User: The target is a ubiquitin-like protein from Neoptera, possibly a single domain of it. The site mixes acidic side chains with aromatic and small nonpolar ones. How does a nanobody cover such a surface without paying too much for stripping water from the charges?

Target sequence: MVCRPIPSDKINLRLILVSGKTEEFLFSATESAGEIAQHVFDNWPEDWAEEAVAKAEILRLIYQGRFLHSNVTLGALGLPFGRTTVMHLVPRENLPEPNSQDQRQKSKGGSSSCCSTSCSIL

Starting nanobody: EVQLVESGGGVVQPGGSLRLSCAASGFTSSSYNTYWYRQAAGIERELIARIFSKGVTVYVDSVKGRFTISRDNSENTMYLQMNSLRAEDTGLYYCAAKDSSESGYYSKPYWGQGTLVTVSS

Structure prediction before any mutation:
């Protein structure tokens, strides 16, 4: 059976549940992890009925072993167009409020550190 | 042509009950996943209950134990039994349906026009 071609302007995500069930979804690079979770929640596959959750906000995406923040776009992750990327979709009850809600930029935790003191190259 | 028509909305006092109906035409409800949404003023429409074509039901915490979604495939009608109603349950209630054989995110639901539920003291 020939695989369906993935549109060259879309990112194909294969989402894996804790149960091991999988389903594929197409997204644009501008869609965030939160928007993706909402879309999958709204379009929950029938084969996943026993894994259904009560609210979209319970769902989190995991990519390369890390939870994605709801605001991260697929484009910000640099995912390839026209190819399949694997992520896990897991239920997570009530996220704790992040301690970083302060957001007072006292350079705590090395803000801008991505380019700076530890990086030898700019 | 697929059509969904809600009925059963009205004004009720807190603690009261209502039963909403969603009559479907143009498809059989046994082949569709069906949903109840509600929309309070100033808030985005929220899913509150759903029943998959296989009969699995899911509720949000705020209605669990008070609302019951059900389906009568012989009459092609879905129901939402709402008990112990509260003021925060006030809003427009929509039924929606999606083909259970569709996968992926391209599927769009069919929507009813909504029925108003007002819970006032």

Expert: In general, it has to fit the nonpolar parts while giving buried polar groups new partners. All structures and outcomes here are computed predictions, with no binding measurements behind them. Numbering runs sequentially along each chain rather than by an antibody scheme.

User: What does Asn33His + Phe52Ile + Ser100Tyr + Tyr105Met do to the binder?

Expert: At the start, binder Phe52 in CDR2 rests against target Trp44, Ala49 and Ala52, and Tyr105 in CDR3 against target Leu26. Asn33 in CDR1 grazes target Trp44 and Glu46, and Ser100 in CDR3 grazes Glu46. The predicted effect is strongly negative. No reliable pose emerges, and no single substitution can be blamed.

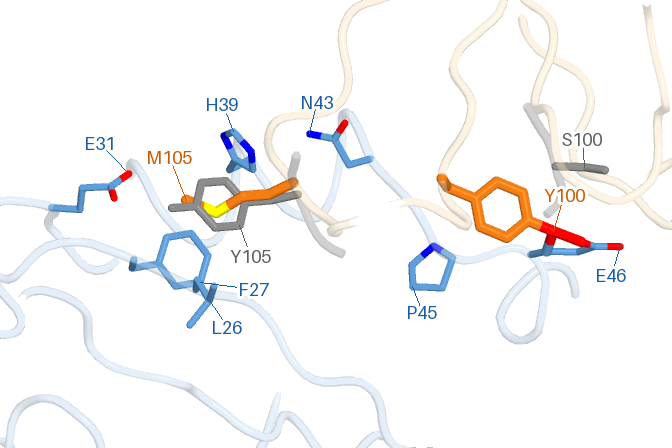
Tyr105Met and Ser100Tyr near target Leu26, Asn43 and Glu46, with old side chains gray, new ones orange and target residues blue. Each close-up shows one of several predicted models, with close polar atoms joined by dashes; the text follows the consensus of the predictions, so the two can differ.

User: And Tyr106Gln?

Expert: This CDR3 tyrosine lies against target Leu26. The predicted effect is neutral, so the starting design stays. Gln106 meets target His39 instead, and binder Tyr105 also loses Leu26, suggesting that this packing is replaceable.

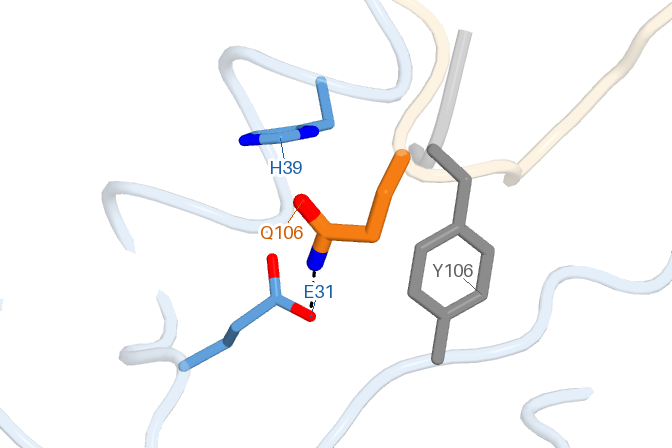
Tyr106Gln near target Glu31 and His39, with the old binder laid onto the new pose.

User: What about Asn33Thr + Phe52Tyr + Ser53Asn + Lys54Asn?

Expert: Binder Asn33 and Phe52 sit by target Trp44. In CDR2, Ser53 and the backbone of Lys54 hydrogen-bond to target Glu46. Here the predicted effect is negative. The binder cannot be placed with confidence, so the cause remains open.

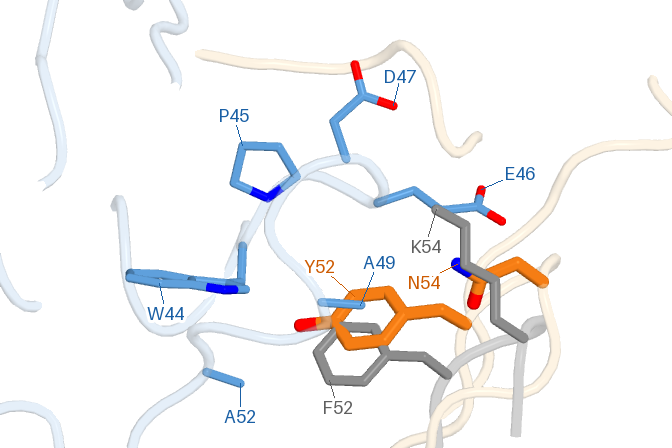
Phe52Tyr and Lys54Asn with target Trp44, Glu46 and Ala49.

User: How does Tyr105Arg fare?

Expert: The tyrosine's contact is with target Leu26. The predicted effect is large and positive, making this the best design so far. Arg105 forms a salt bridge with target Glu23, hydrogen-bonds to the Glu24 backbone and lies against Phe25 and Asn43, while its own backbone bonds to Asn43. Binder Tyr106 gains a bond to the target Leu26 backbone and contact with His39. A long, cationic side chain probably suits this acidic strand.

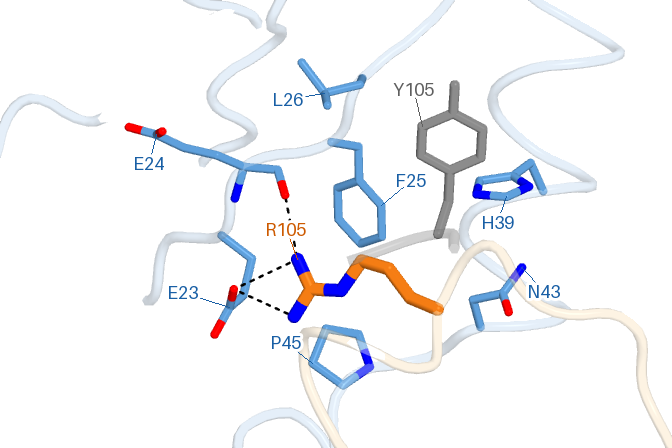
Tyr105Arg with target Glu23, Glu24, Phe25 and Asn43.

User: With Arg105 kept, what does Val56Ile do?

Expert: Val56 in CDR2 touches target Ala49. The substitution has a negative predicted effect. Isoleucine keeps Ala49 and also reaches target Glu50, perhaps crowding a carboxylate with a group that cannot bond to it.

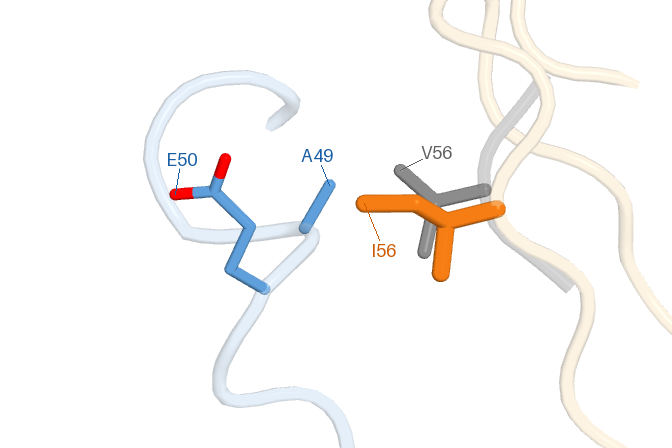
Val56Ile beside target Ala49 and Glu50.

User: And Phe52Leu + Lys54Glu?

Expert: Binder Phe52 covers target Trp44, Ala49 and Ala52, while Lys54 contacts target Glu46 and now pairs with Asp47. The predicted effect is strongly negative, with no dependable pose. Losing the ring and putting an acid among acids are both plausible causes.

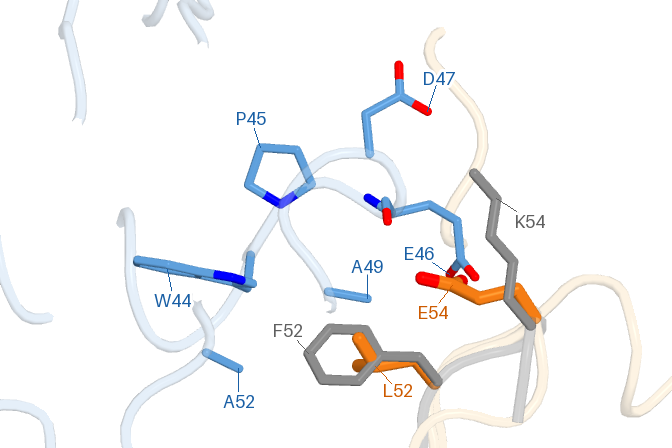
Phe52Leu + Lys54Glu laid onto the earlier pose, near target Trp44, Glu46 and Asp47.

User: What happens with Lys98Arg + Pro109Lys?

Expert: In CDR3, Lys98 hydrogen-bonds to target Asn43, and Pro109 has no stable contact. The predicted effect is negative. Arg98 lies against target Asn43 and bonds to the Trp44 backbone, while Lys109 only brushes target Asp42. The pose shifts, and binder Arg105 trades its Glu23 salt bridge for one with Glu24, losing its bond to the Glu24 backbone and its packing with Asn43. The rearrangement may cost more than it gains.

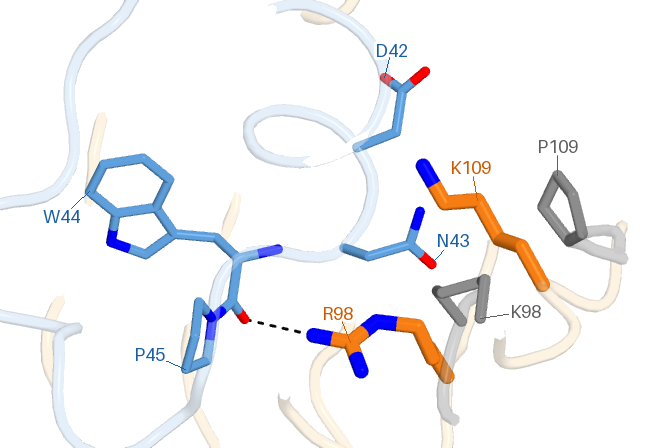
Lys98Arg + Pro109Lys with target Asp42, Asn43 and Trp44.

User: What about Thr28Ser + Asn33Ile + Gly104Pro + Tyr106Phe?

Expert: Thr28 in CDR1 has no lasting contact, Asn33 grazes target Trp44 and Glu46, and Gly104 in CDR3 grazes target Asn43. Tyr106 touches target Leu26 and His39 and bonds to the Leu26 backbone. The predicted effect is positive, and all four carry forward.

Ser28 stays uninvolved, Ile33 rests on target Glu46, Pro104 on Glu23 and Phe25, and Phe106 keeps only its Leu26 packing. Binder Phe52 reaches Glu46, and binder Lys54 and Asp61 pair with target Glu50 and Lys55, respectively. Arg105 loses several earlier contacts and now pairs with target Glu24. Closer packing and a stiffer CDR3 may help, but the credit cannot be divided.

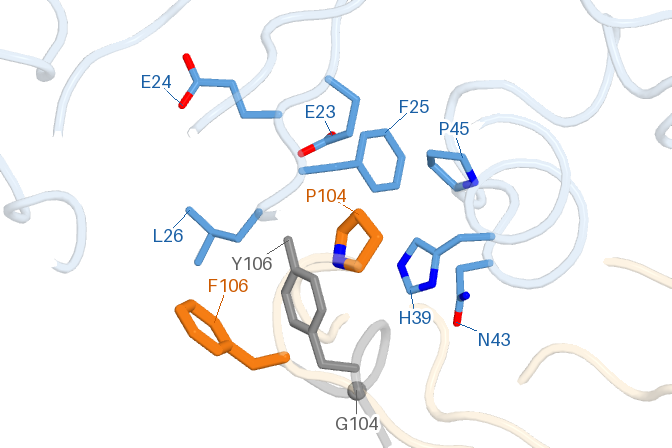
Tyr106Phe and Gly104Pro with target Glu23, Phe25 and Leu26.

User: From there, what does Val58Asn + Arg105Tyr do?

Expert: Val58 in CDR2 skims target Ala52, Val53 and Ala54. Arg105 lies along target Glu24, Phe25 and Leu26. The predicted effect is neutral, and neither is kept. Asn58 meets Ala52 and bonds to the Val53 backbone, and binder Arg50 gains target Trp44. Tyr105 holds only Leu26, which binder Phe106 loses. A gain at one position may offset a loss at the other.

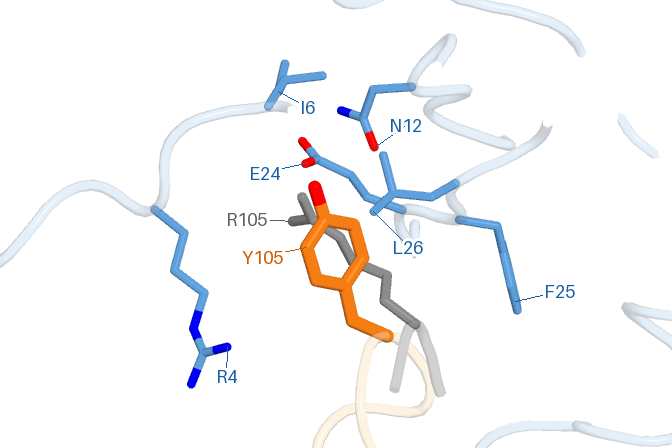
Arg105Tyr with target Glu24, Phe25 and Leu26.

User: And Lys54Arg?

Expert: The lysine touches target Glu46 and Ala49 and pairs with Glu50. The prediction is essentially unchanged, so lysine stays. Arginine forms salt bridges with Glu46, Asp47 and Glu50, but the extra pairs may only repay the cost of displacing water.

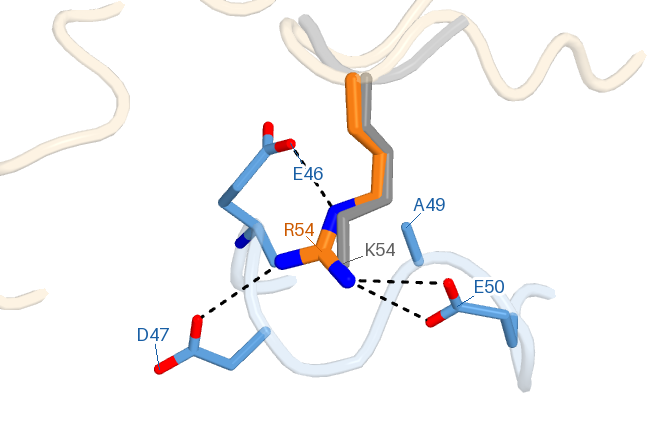
Lys54Arg among target Glu46, Asp47 and Glu50.

User: How about Ile33Asn + Val56Ile + Arg105Tyr + Phe106Tyr?

Expert: In that order, the old residues contact target Glu46, Ala49, the Glu24 to Leu26 strand, and Leu26. A large negative effect is predicted. Asn33 only grazes the target, Ile56 adds target Glu50, Tyr105 retains just Leu26, and Tyr106 has no stable partner. Binder Lys54 also loses target Ala49. Thinner contact in two regions probably contributes.

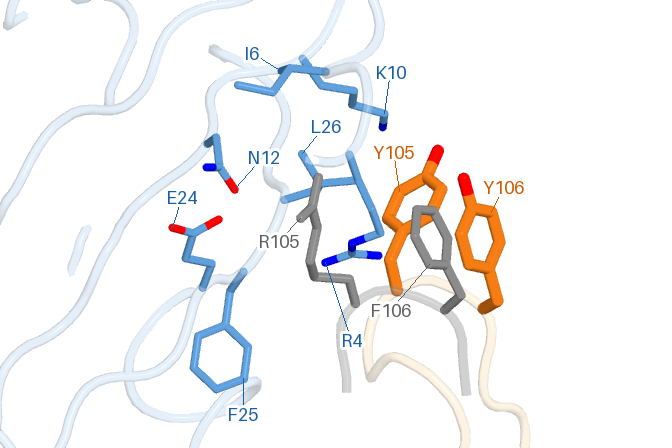
Arg105Tyr and Phe106Tyr near target Glu24, Phe25 and Leu26.

User: What does Ile33Thr do alone?

Expert: Ile33 leans on target Glu46. The predicted effect is strongly negative, even though threonine hydrogen-bonds to that glutamate. Binder Lys54 leaves target Ala49 and Glu50 for Asp47, Asp61 loses target Lys55, and Pro104 gains target Pro45. Nonpolar bulk against the glutamate seems to be worth more here than another hydrogen bond.

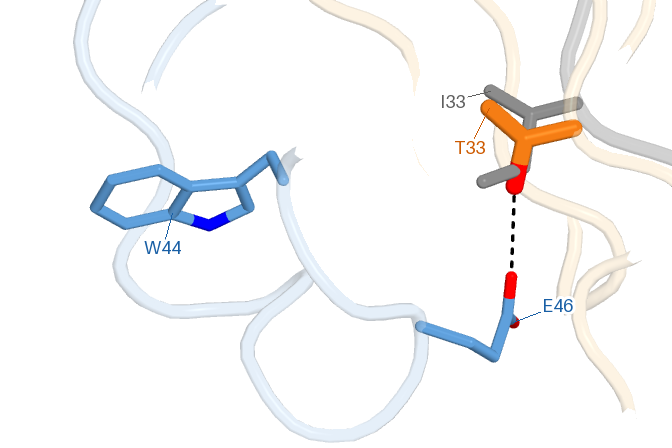
Ile33Thr beside target Trp44 and Glu46.

User: And Lys98Ser?

Expert: Lys98 donates a hydrogen bond to target Asn43. Shortening it has a negative predicted effect. Serine makes no lasting contact, probably for lack of reach. Binder Asp61 again loses its salt bridge, while Pro104 gains target Pro45.

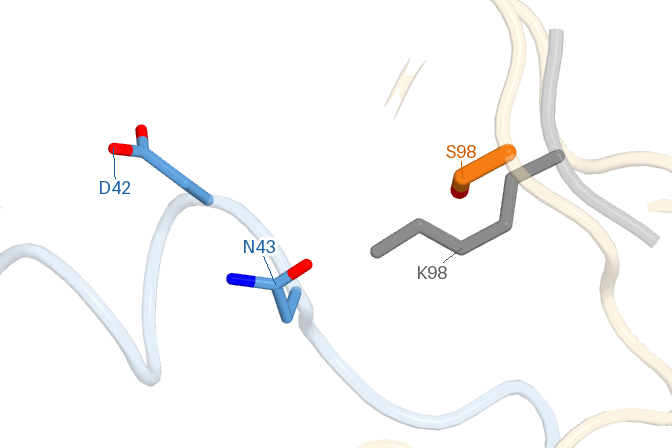
Lys98Ser near target Asp42 and Asn43.

User: What about Tyr35Val + Phe52Ile + Pro104Ser + Arg105Tyr?

Expert: Tyr35 in CDR1 brushes target Asp42, Phe52 covers the patch around target Trp44, and Pro104 and Arg105 line the strand from target Glu23 to Leu26. The predicted effect is large and negative. There is no trustworthy pose to explain it, as in the earlier designs that replace Phe52.

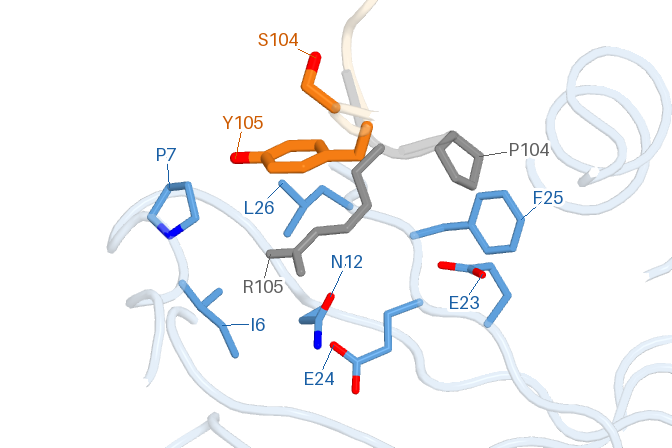
Arg105Tyr and Pro104Ser laid onto the earlier pose, near target Glu23, Glu24 and Phe25.

User: How does Val58Asn + Pro109Lys fare?

Expert: Val58 skims target Ala52 to Ala54, and Pro109 has no stable partner. The predicted effect is positive, giving a new best design so far. Asn58 rests on target Ala52 and bonds to the Val53 backbone, while Lys109 bonds to target Asn43 and the Asp42 backbone. Binder Arg50 gains target Trp44, although Asp61 and Phe106 lose their contacts. Satisfying exposed backbone groups probably helps. Each substitution appears earlier with another partner and no gain, so context seems to matter.

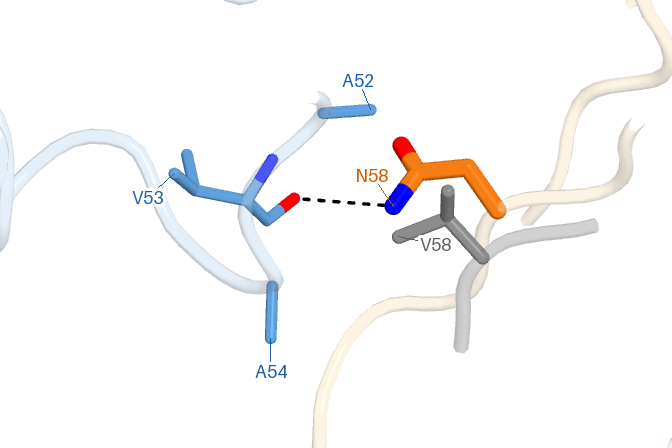
Val58Asn with target Ala52, Val53 and Ala54.

User: On that design, what does Ile33Thr + Lys54Gly + Val56Ile + Arg105Tyr do?

Expert: Ile33 touches target Glu46 and Val56 touches Ala49, while Lys54 and Arg105 pair with target Glu50 and Glu24. The predicted effect is strongly negative. Thr33 bonds to Glu46, Gly54 keeps only its backbone bond to Glu46, Ile56 adds Glu50, and Tyr105 holds only Leu26. Losing both salt bridges may compound two substitutions that are each unfavorable alone.

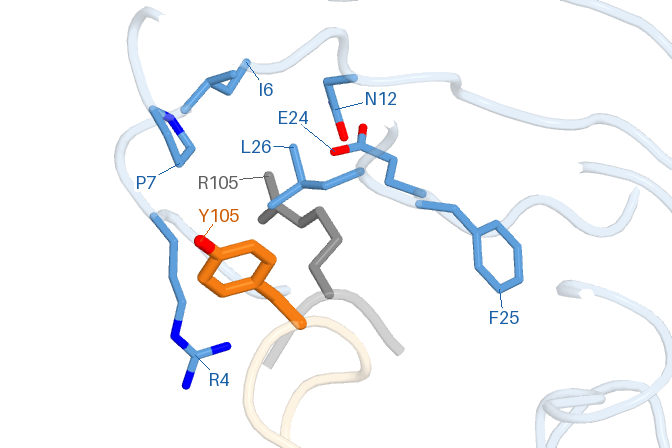
Arg105Tyr near target Arg4, Glu24 and Leu26.

User: And Tyr35Arg?

Expert: Tyr35 makes only glancing contact with target Asp42. The predicted effect is large and negative. Arginine bonds to the Asp42 backbone, but binder Ile33 and Lys54 both lose target Glu46. The new bond apparently comes at the expense of a more valuable arrangement.

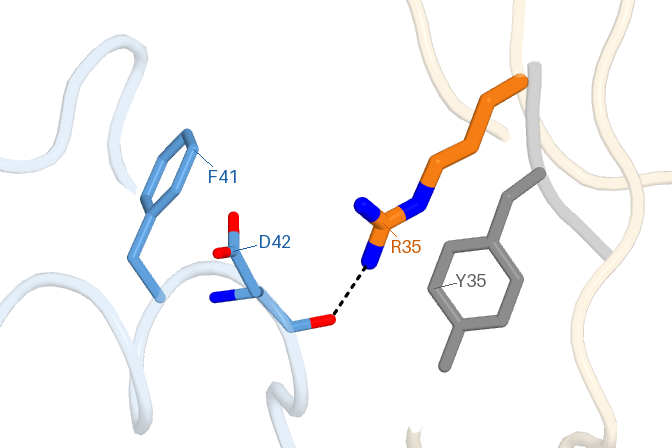
Tyr35Arg beside target Phe41 and Asp42.

User: Which design is best overall?

Expert: It is the one carrying Thr28Ser + Asn33Ile + Val58Asn + Gly104Pro + Tyr105Arg + Tyr106Phe + Pro109Lys. Against the start, the predicted effect is large and positive, and the interface is modelled with confidence.

Its sequence: EVQLVESGGGVVQPGGSLRLSCAASGFSSSSYITYWYRQAAGIERELIARIFSKGVTNYVDSVKGRFTISRDNSENTMYLQMNSLRAEDTGLYYCAAKDSSESPRFSKKYWGQGTLVTVSS

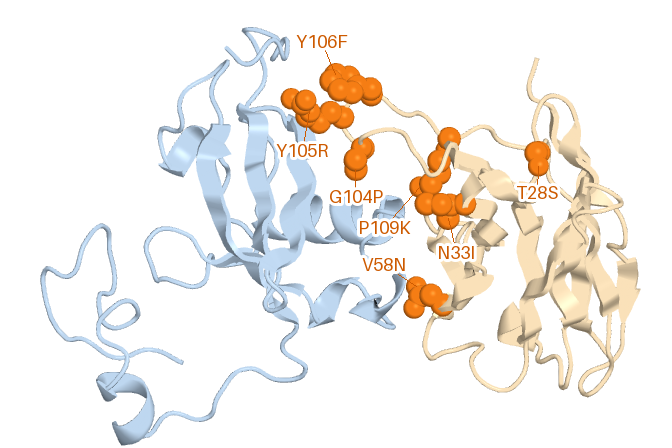
The whole final complex, with the target pale blue, the binder pale orange and side chains that differ from the start as orange spheres.

User: So what does this target want from a binder?

Expert: The predictions favor enclosing target Glu46, with binder Ile33 and Phe52 supplying packing and Ser53 and the Lys54 backbone supplying hydrogen bonds. Lysine and arginine do about equally well at binder position 54. Phe52 also covers target Trp44, Ala49 and Ala52 and looks important, though it is never changed alone. Binder Leu47 and Arg50 contact target Phe41 but are untested.

Along the target strand from Glu23 to Leu26, they favor arginine at binder position 105, the clearest single gain, even though it ends up near the like charge of target Arg4. Pro104 for packing, and Asn58 and Lys109 for bonds to the target backbone, are favored as parts of combinations. Position 106 appears more tolerant.

They disfavor threonine in place of binder Ile33, isoleucine at 56, arginine at 35 and serine at 98, although Lys98 is not among the final design's steady contacts. Above all, they favor preserving the fit around target Glu46 over adding a hydrogen bond that disturbs it.